User: The target is a phage head-tail adaptor: MGLRKQHTIRRFADGAYIKGRWQQGTETQTLVIAASVQPIRNDERENLPEGKRMGRAVKIYTDALLRVDDNMGDVLLWLGTEYRIIAQARFQMGIISHYRYYAVSEQP

The starting binder is a nanobody: QVQLQESGGGLVQAGGSLRLSCAVSGSSFIIIRTDWYRQAPGKQRELVASLTSAGRTNYADSVKGRFTITRDNAKNTVYLQMNSLKPEDTAVYYCHARILNLGIGGSVYEYWGQGTQVTVSS

The predicted pose of the binder on its target:
């Protein structure tokens, strides 16, 4: 768990599917949150996946409530790259519960 | 290794119902989005239904009100309930998923199932 720093979050209006294609909504907010952002540790015990890789993910530890969605999730700006918040899990450190989020870059 | 397996296809009379299942197997993964596509002979594959990790759904206009996509997280299984089936729903139905694989580099991957045939007789 790294030291929490300030990070920028972009939040968007609802998008929509138009003729089967996703159309992103407009940006409505920019938030600053306290978070620790970390790469996901490689675990070589698993076989290579057969699927097509779509992007690399990072872990985010924060008390902030972030919108989680593959299409409409909040977007983290981290080290010059944008990562969309796609999943969450509760994380406990001692007796205090925190949120762990996963975010993915569209750049492999 | 993450794998997707469809089931539940078959032959049904017009007006009938079927429920398709897509079971996701493997280790160290989080399902991010699941979709159902279909492809009829001589036609392009088309998106039928989509379900995001936040629970948002999307349906093709031709199936709205008749098809429902749902997920059972305990079983890592996605369902497509197809009601009021029509002959034009005849197609091979494919499960498609975007999955965060935590074991190899922490990346999101796309996976396709092998397909299950749905035939609707008039």
């Amino acid at each position: 768990m790294g030291l929490r720093k300030q990070h920028t979050i972009r939040r968007f209006a609802d998008g929509a599917y138009i003729k089967g294609r996703w159309q992103q909504g407009t940006e409505t907010q920019t938030l600053v949150i306290a978070a620790s952002v970390q790469p996901i540790r490689n675990d070589e015990r698993e076989n290579l996946p057969e699927g097509k890789r779509m992007g690399r993910a990072v872990k985010i530890y924060t008390d902030a409530l972030l919108r989680v969605d593959d299409n409409m999730g909040d977007v983290l700006l981290w080290l010059g790259t944008e990562y969309r918040i796609i999943a969450q899990a509760r994380f406990q450190m001692g007796i205090i519960s925190h949120y762990r989020y996963y975010a993915v870059s569209e750049q492999p | 290794q993450v794998q997707l397996q469809e089931s539940g296809g078959g032959l049904v009379q017009a007006g009938g119902s079927l429920r398709l299942s897509c079971a996701v197997s493997g280790s160290s993964f989080i399902i991010i989005r699941t979709d159902w596509y279909r492809q009829a002979p001589g036609k392009q594959r088309e998106l039928v239904a989509s379900l995001t990790s936040a629970g948002r759904t999307n349906y093709a206009d031709s199936v709205k009100g008749r098809f429902t996509i749902t997920r059972d997280n305990a079983k890592n299984t996605v369902y497509l309930q197809m009601n009021s089936l029509k002959p034009e729903d005849t197609a091979v139905y494919y499960c498609h998923a975007r999955i965060l694989n935590l074991g190899i580099g922490g990346s999101v991957y796309e996976y396709w199932g092998q397909g299950t045939q749905v035939t609707v007789s008039s």

Where do they meet?

Reply: The binder's CDR3 pairs backbone to backbone with the target's K52 to A57 stretch, while CDR1 and CDR2 lie around target D69, D70 and I86. Numbering is sequential along each chain, not an antibody scheme. All structures and outcomes here are model predictions, not measurements. Each candidate is compared with the incumbent, the best design so far, and a mutation carries forward only if it improves on it.

User: Is R to K at position 98, in CDR3, likely to make the binder stickier?

Reply: No, likely about the same. Arginine rests against target D70 and forms a salt bridge with it. Lysine keeps the bridge without the packing, which suggests that charge matters most.

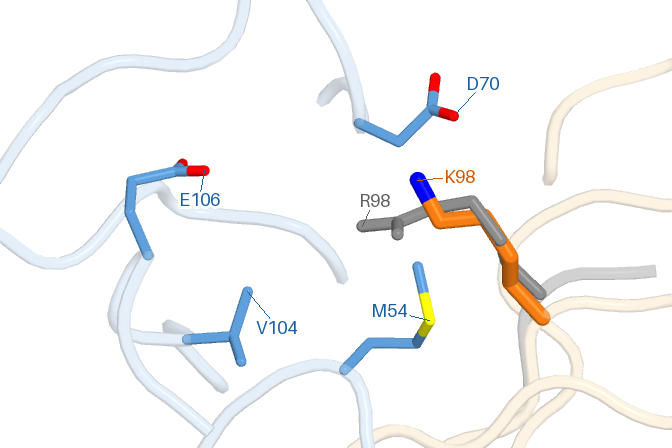
R to K at position 98 near target D70 and M54, with the old side chain gray, the new one orange and target residues blue. In every panel, a dashed line is a polar contact in that particular model; only those that persist from model to model count as bonds in the text.

User: Is I to R at position 32, in CDR1, expected to increase affinity?

Reply: No, a large decrease is expected. Isoleucine nestles against target D70 and I86. The arginine variant has no reliable placement, so its contacts are unknown; a long, charged chain may not fit there.

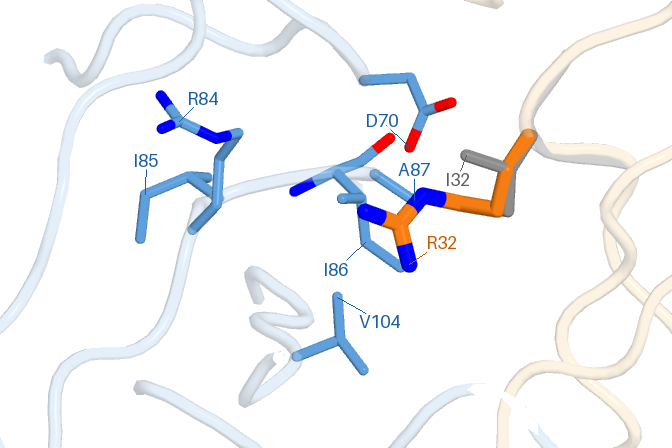
I to R at position 32, overlaid on the earlier pose, near target D70 and I86.

User: With L to I at position 100, in CDR3, is the binder predicted to bind more tightly?

Reply: No, predicted binding is weaker. Leucine touches target Y102, and isoleucine adds A57, I86 and V104. Those extra contacts don't explain the drop, though branching near the backbone might strain the loop.

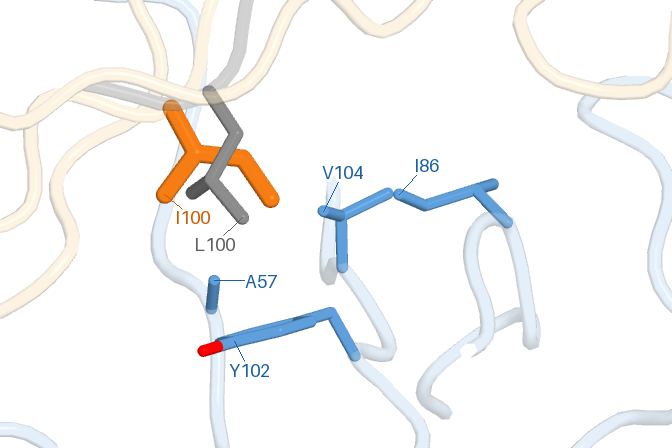
L to I at position 100, with target A57, I86, Y102 and V104.

User: Is predicted binding diminished by R to I at position 98?

Reply: Yes, diminished. Isoleucine leans on target M54 and gives up the salt bridge to D70. Since lysine is tolerated, the lost positive charge is the likely cause.

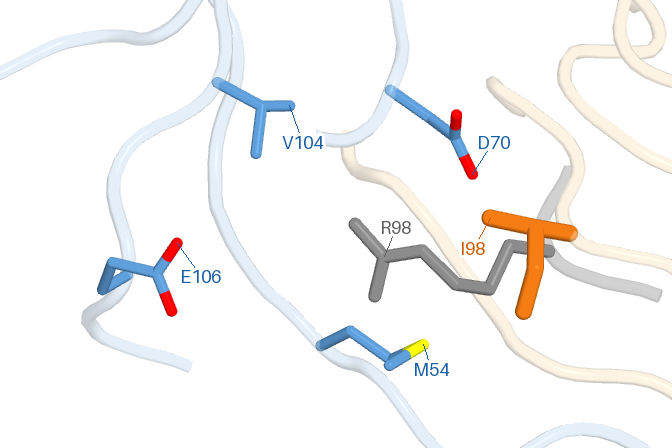
R to I at position 98, with target M54 and D70.

User: I'm worried S to Y at position 107, in CDR3, might wreck binding. Should I be?

Reply: No, predicted binding barely moves. Serine sits against target R53. Tyrosine also covers target G55 and R56, hydrogen bonding to the latter, so there seems to be room for a ring but no reward.

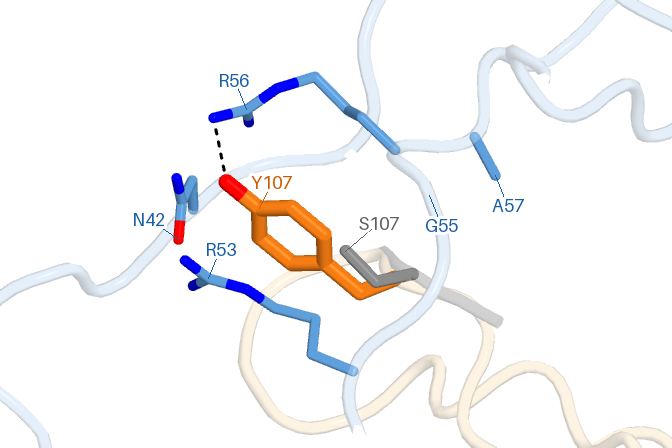
S to Y at position 107, with target R53, G55 and R56.

User: Is E to D at position 110, in CDR3, likely to make it stickier?

Reply: No, likely less sticky. Both residues touch target M54, but aspartate loses glutamate's backbone hydrogen bond with target K52. The shorter side chain may unsettle the strand pairing.

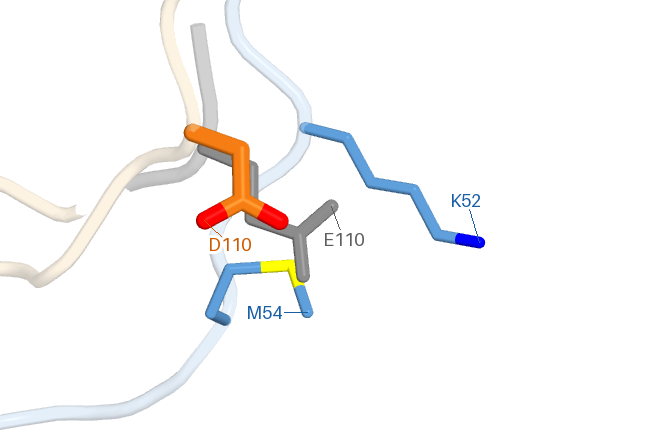
E to D at position 110, with target K52 and M54.

User: Should we expect higher affinity from L to Y at position 102, in CDR3?

Reply: No, lower affinity is expected. The binder's leucine lies against the target's Y102. The new tyrosine leaves that partner and only grazes target I40, apparently forfeiting a useful hydrophobic contact.

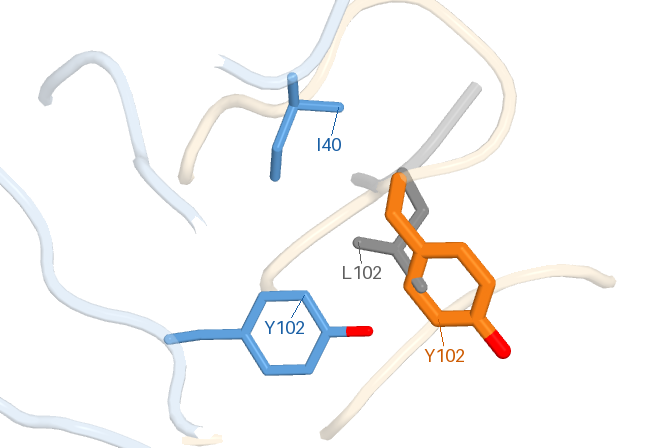
L to Y at binder position 102, with target I40 and Y102.

User: Does I to H at position 104, in CDR3, tighten predicted binding?

Reply: Yes, it is predicted to bind more tightly, and this candidate becomes the incumbent. Isoleucine contacts target N47 and P49; histidine contacts E46 and P49. A polar ring plausibly suits this acidic loop better. Binder R56 also gains a salt bridge to target D69, but so do some candidates that bring no improvement.

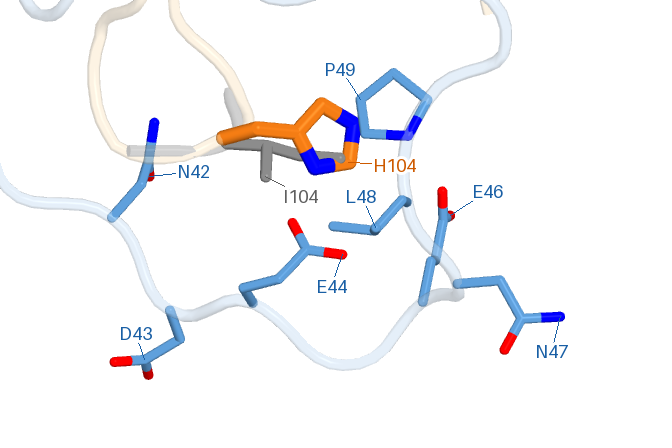
I to H at position 104, with target E46, N47 and P49.

User: With H104 in place, does L to F at position 100 diminish predicted binding?

Reply: Yes, greatly. Leucine's contact with target Y102 gives way to a complex that can't be modelled with confidence. The rigid ring may be too bulky for this spot.

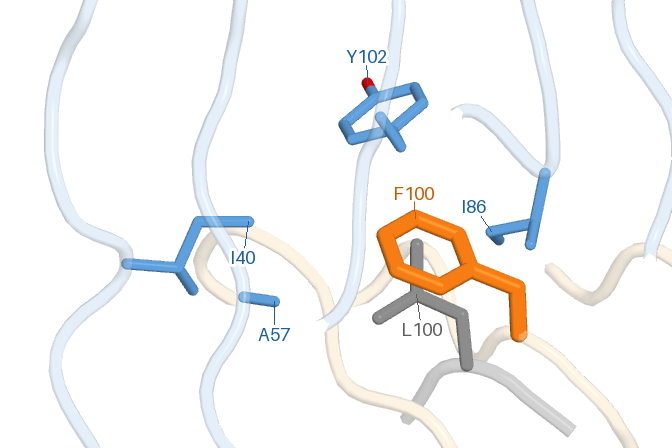
L to F at position 100, with target A57, I86 and Y102.

User: Should I worry about L to I at position 100 on this new incumbent?

Reply: Yes, binding is again predicted to worsen. Isoleucine once more reaches beyond target Y102 to A57, I86 and V104, while binder T52 loses hold of target D69. Leucine's particular shape seems to count for more than added contact.

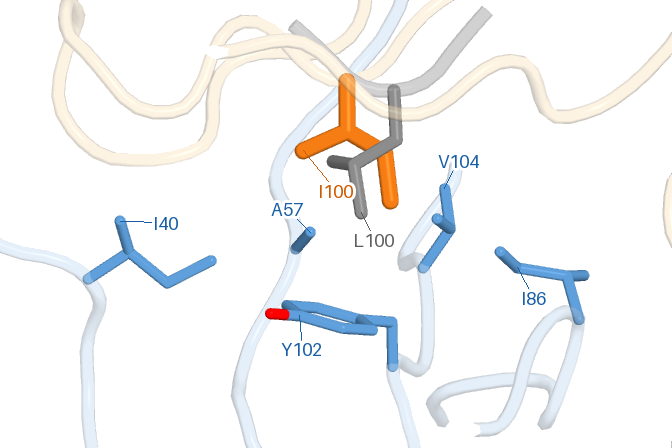
L to I at position 100, with target I40, A57, I86, Y102 and V104.

User: Is Y to L at position 111, in CDR3, likely to make it stickier?

Reply: No, likely less sticky. Tyrosine lies on target G51, whereas leucine finds no lasting partner. Binder H104 and Y109 also lose contacts with that loop, so the ring may help seat its neighbors.

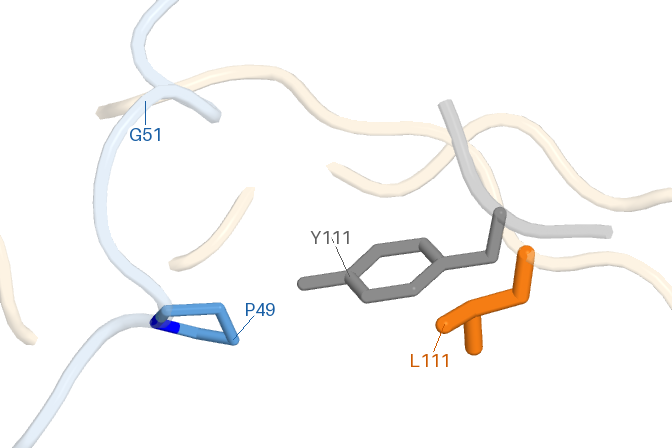
Y to L at position 111, with target P49 and G51.

User: Is G to W at position 103, in CDR3, expected to raise affinity?

Reply: No, a decrease is expected. Glycine just brushes target N42, D43 and E44. Tryptophan reaches target E46, but binder H104 slips off target P49. The loop may need glycine's flexibility or small size.

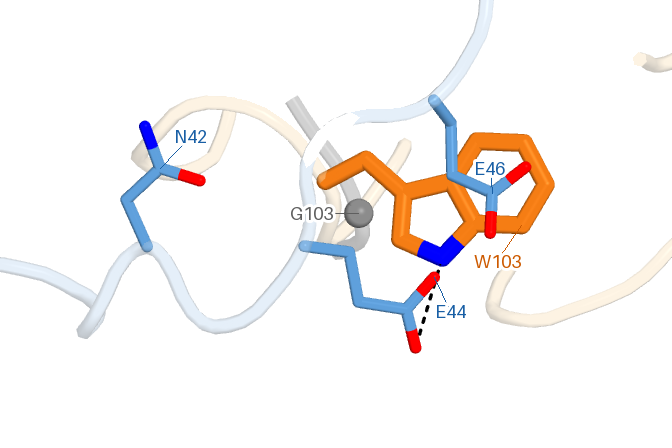
G to W at position 103, with target N42, E44 and E46.

User: With S to E at position 107, is binding predicted to be tighter?

Reply: No, it is predicted to be weaker. The incumbent's serine hydrogen bonds to target R53, while glutamate forms salt bridges with target R53 and R56. That looks favorable, so the contacts leave the result unexplained. Stripping water from the charge may cost too much.

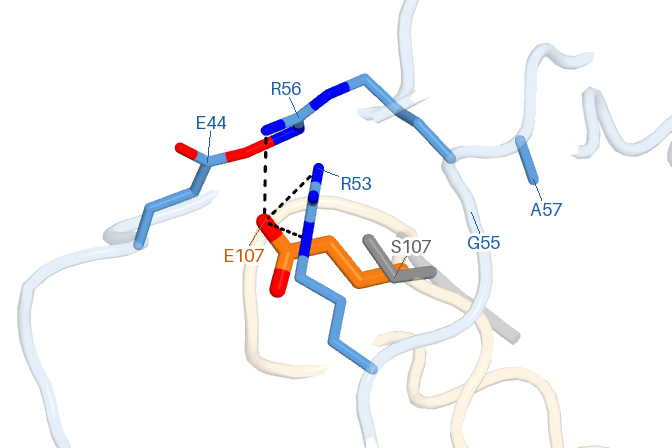
S to E at position 107, with target E44, R53 and R56.

User: Is predicted binding diminished by Y to W at position 109, in CDR3?

Reply: Yes, sharply. Both rings contact target P49, G51, K52 and R53, and the only loss is binder H104's contact with P49. That hardly accounts for so large a drop; the bigger ring may crowd the loop.

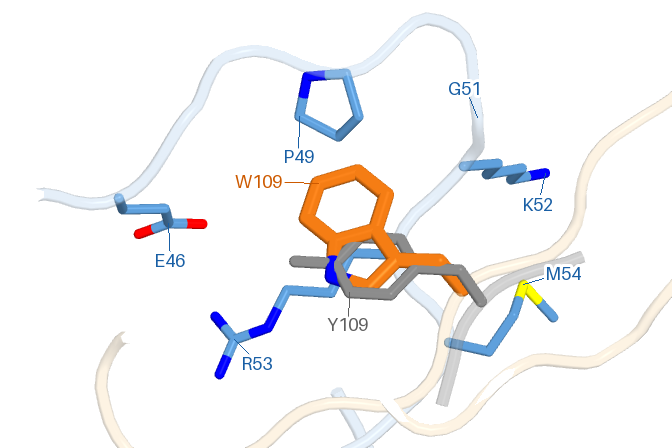
Y to W at position 109, with target P49, G51, K52 and R53.

User: Might I to V at position 32 wreck binding?

Reply: No, it is predicted to leave binding about as it is. Valine keeps isoleucine's contacts with target D70 and I86. Given the arginine result, a compact hydrophobic residue seems to be what fits.

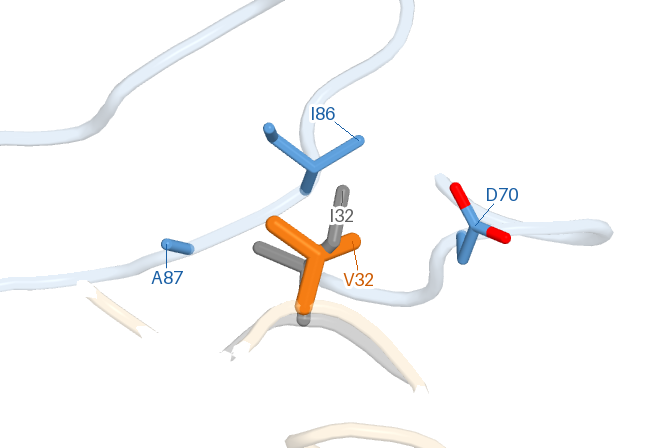
I to V at position 32, with target D70, I86 and A87.

User: Is A to L at position 54, in CDR2, likely to make it stickier?

Reply: Yes, likely stickier, and it becomes the incumbent. Alanine only skims target V68 and D69, while leucine settles against V68 and Q88. Filling that space probably outweighs binder T52's lost hydrogen bond to target D69.

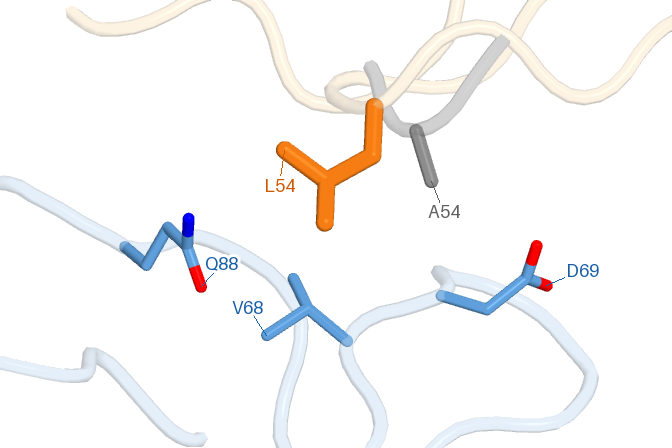
A to L at position 54, with target V68, D69 and Q88.

User: Which design is best overall?

Reply: The one carrying I to H at position 104 and A to L at position 54. Its predicted binding is far better than the starting binder's, though the modelled interface is only moderately confident.

Its sequence is: QVQLQESGGGLVQAGGSLRLSCAVSGSSFIIIRTDWYRQAPGKQRELVASLTSLGRTNYADSVKGRFTITRDNAKNTVYLQMNSLKPEDTAVYYCHARILNLGHGGSVYEYWGQGTQVTVSS

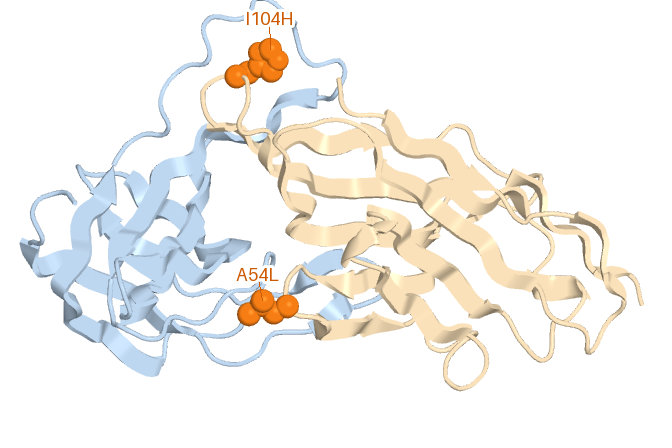
The final complex, with the target pale blue, the binder pale orange and the mutated side chains as orange spheres.

User: So what does this target want from a binder?

Reply: The predictions favor a CDR3 that pairs with the target's strand through binder G106, V108 and E110, with tyrosines at 109 and 111 and histidine at 104 against the target loop around P49. They favor leucines at binder 100 and 102 against target Y102, a positive charge at 98 for target D70, isoleucine or valine at 32 beside target I86, and leucine at 54 against target V68 and Q88.

They disfavor larger rings at binder 100, 102, 103 and 109, isoleucine at 98 or 100, arginine at 32, glutamate at 107, aspartate at 110 and leucine at 111. Extra contacts or salt bridges alone are no promise of better predicted binding.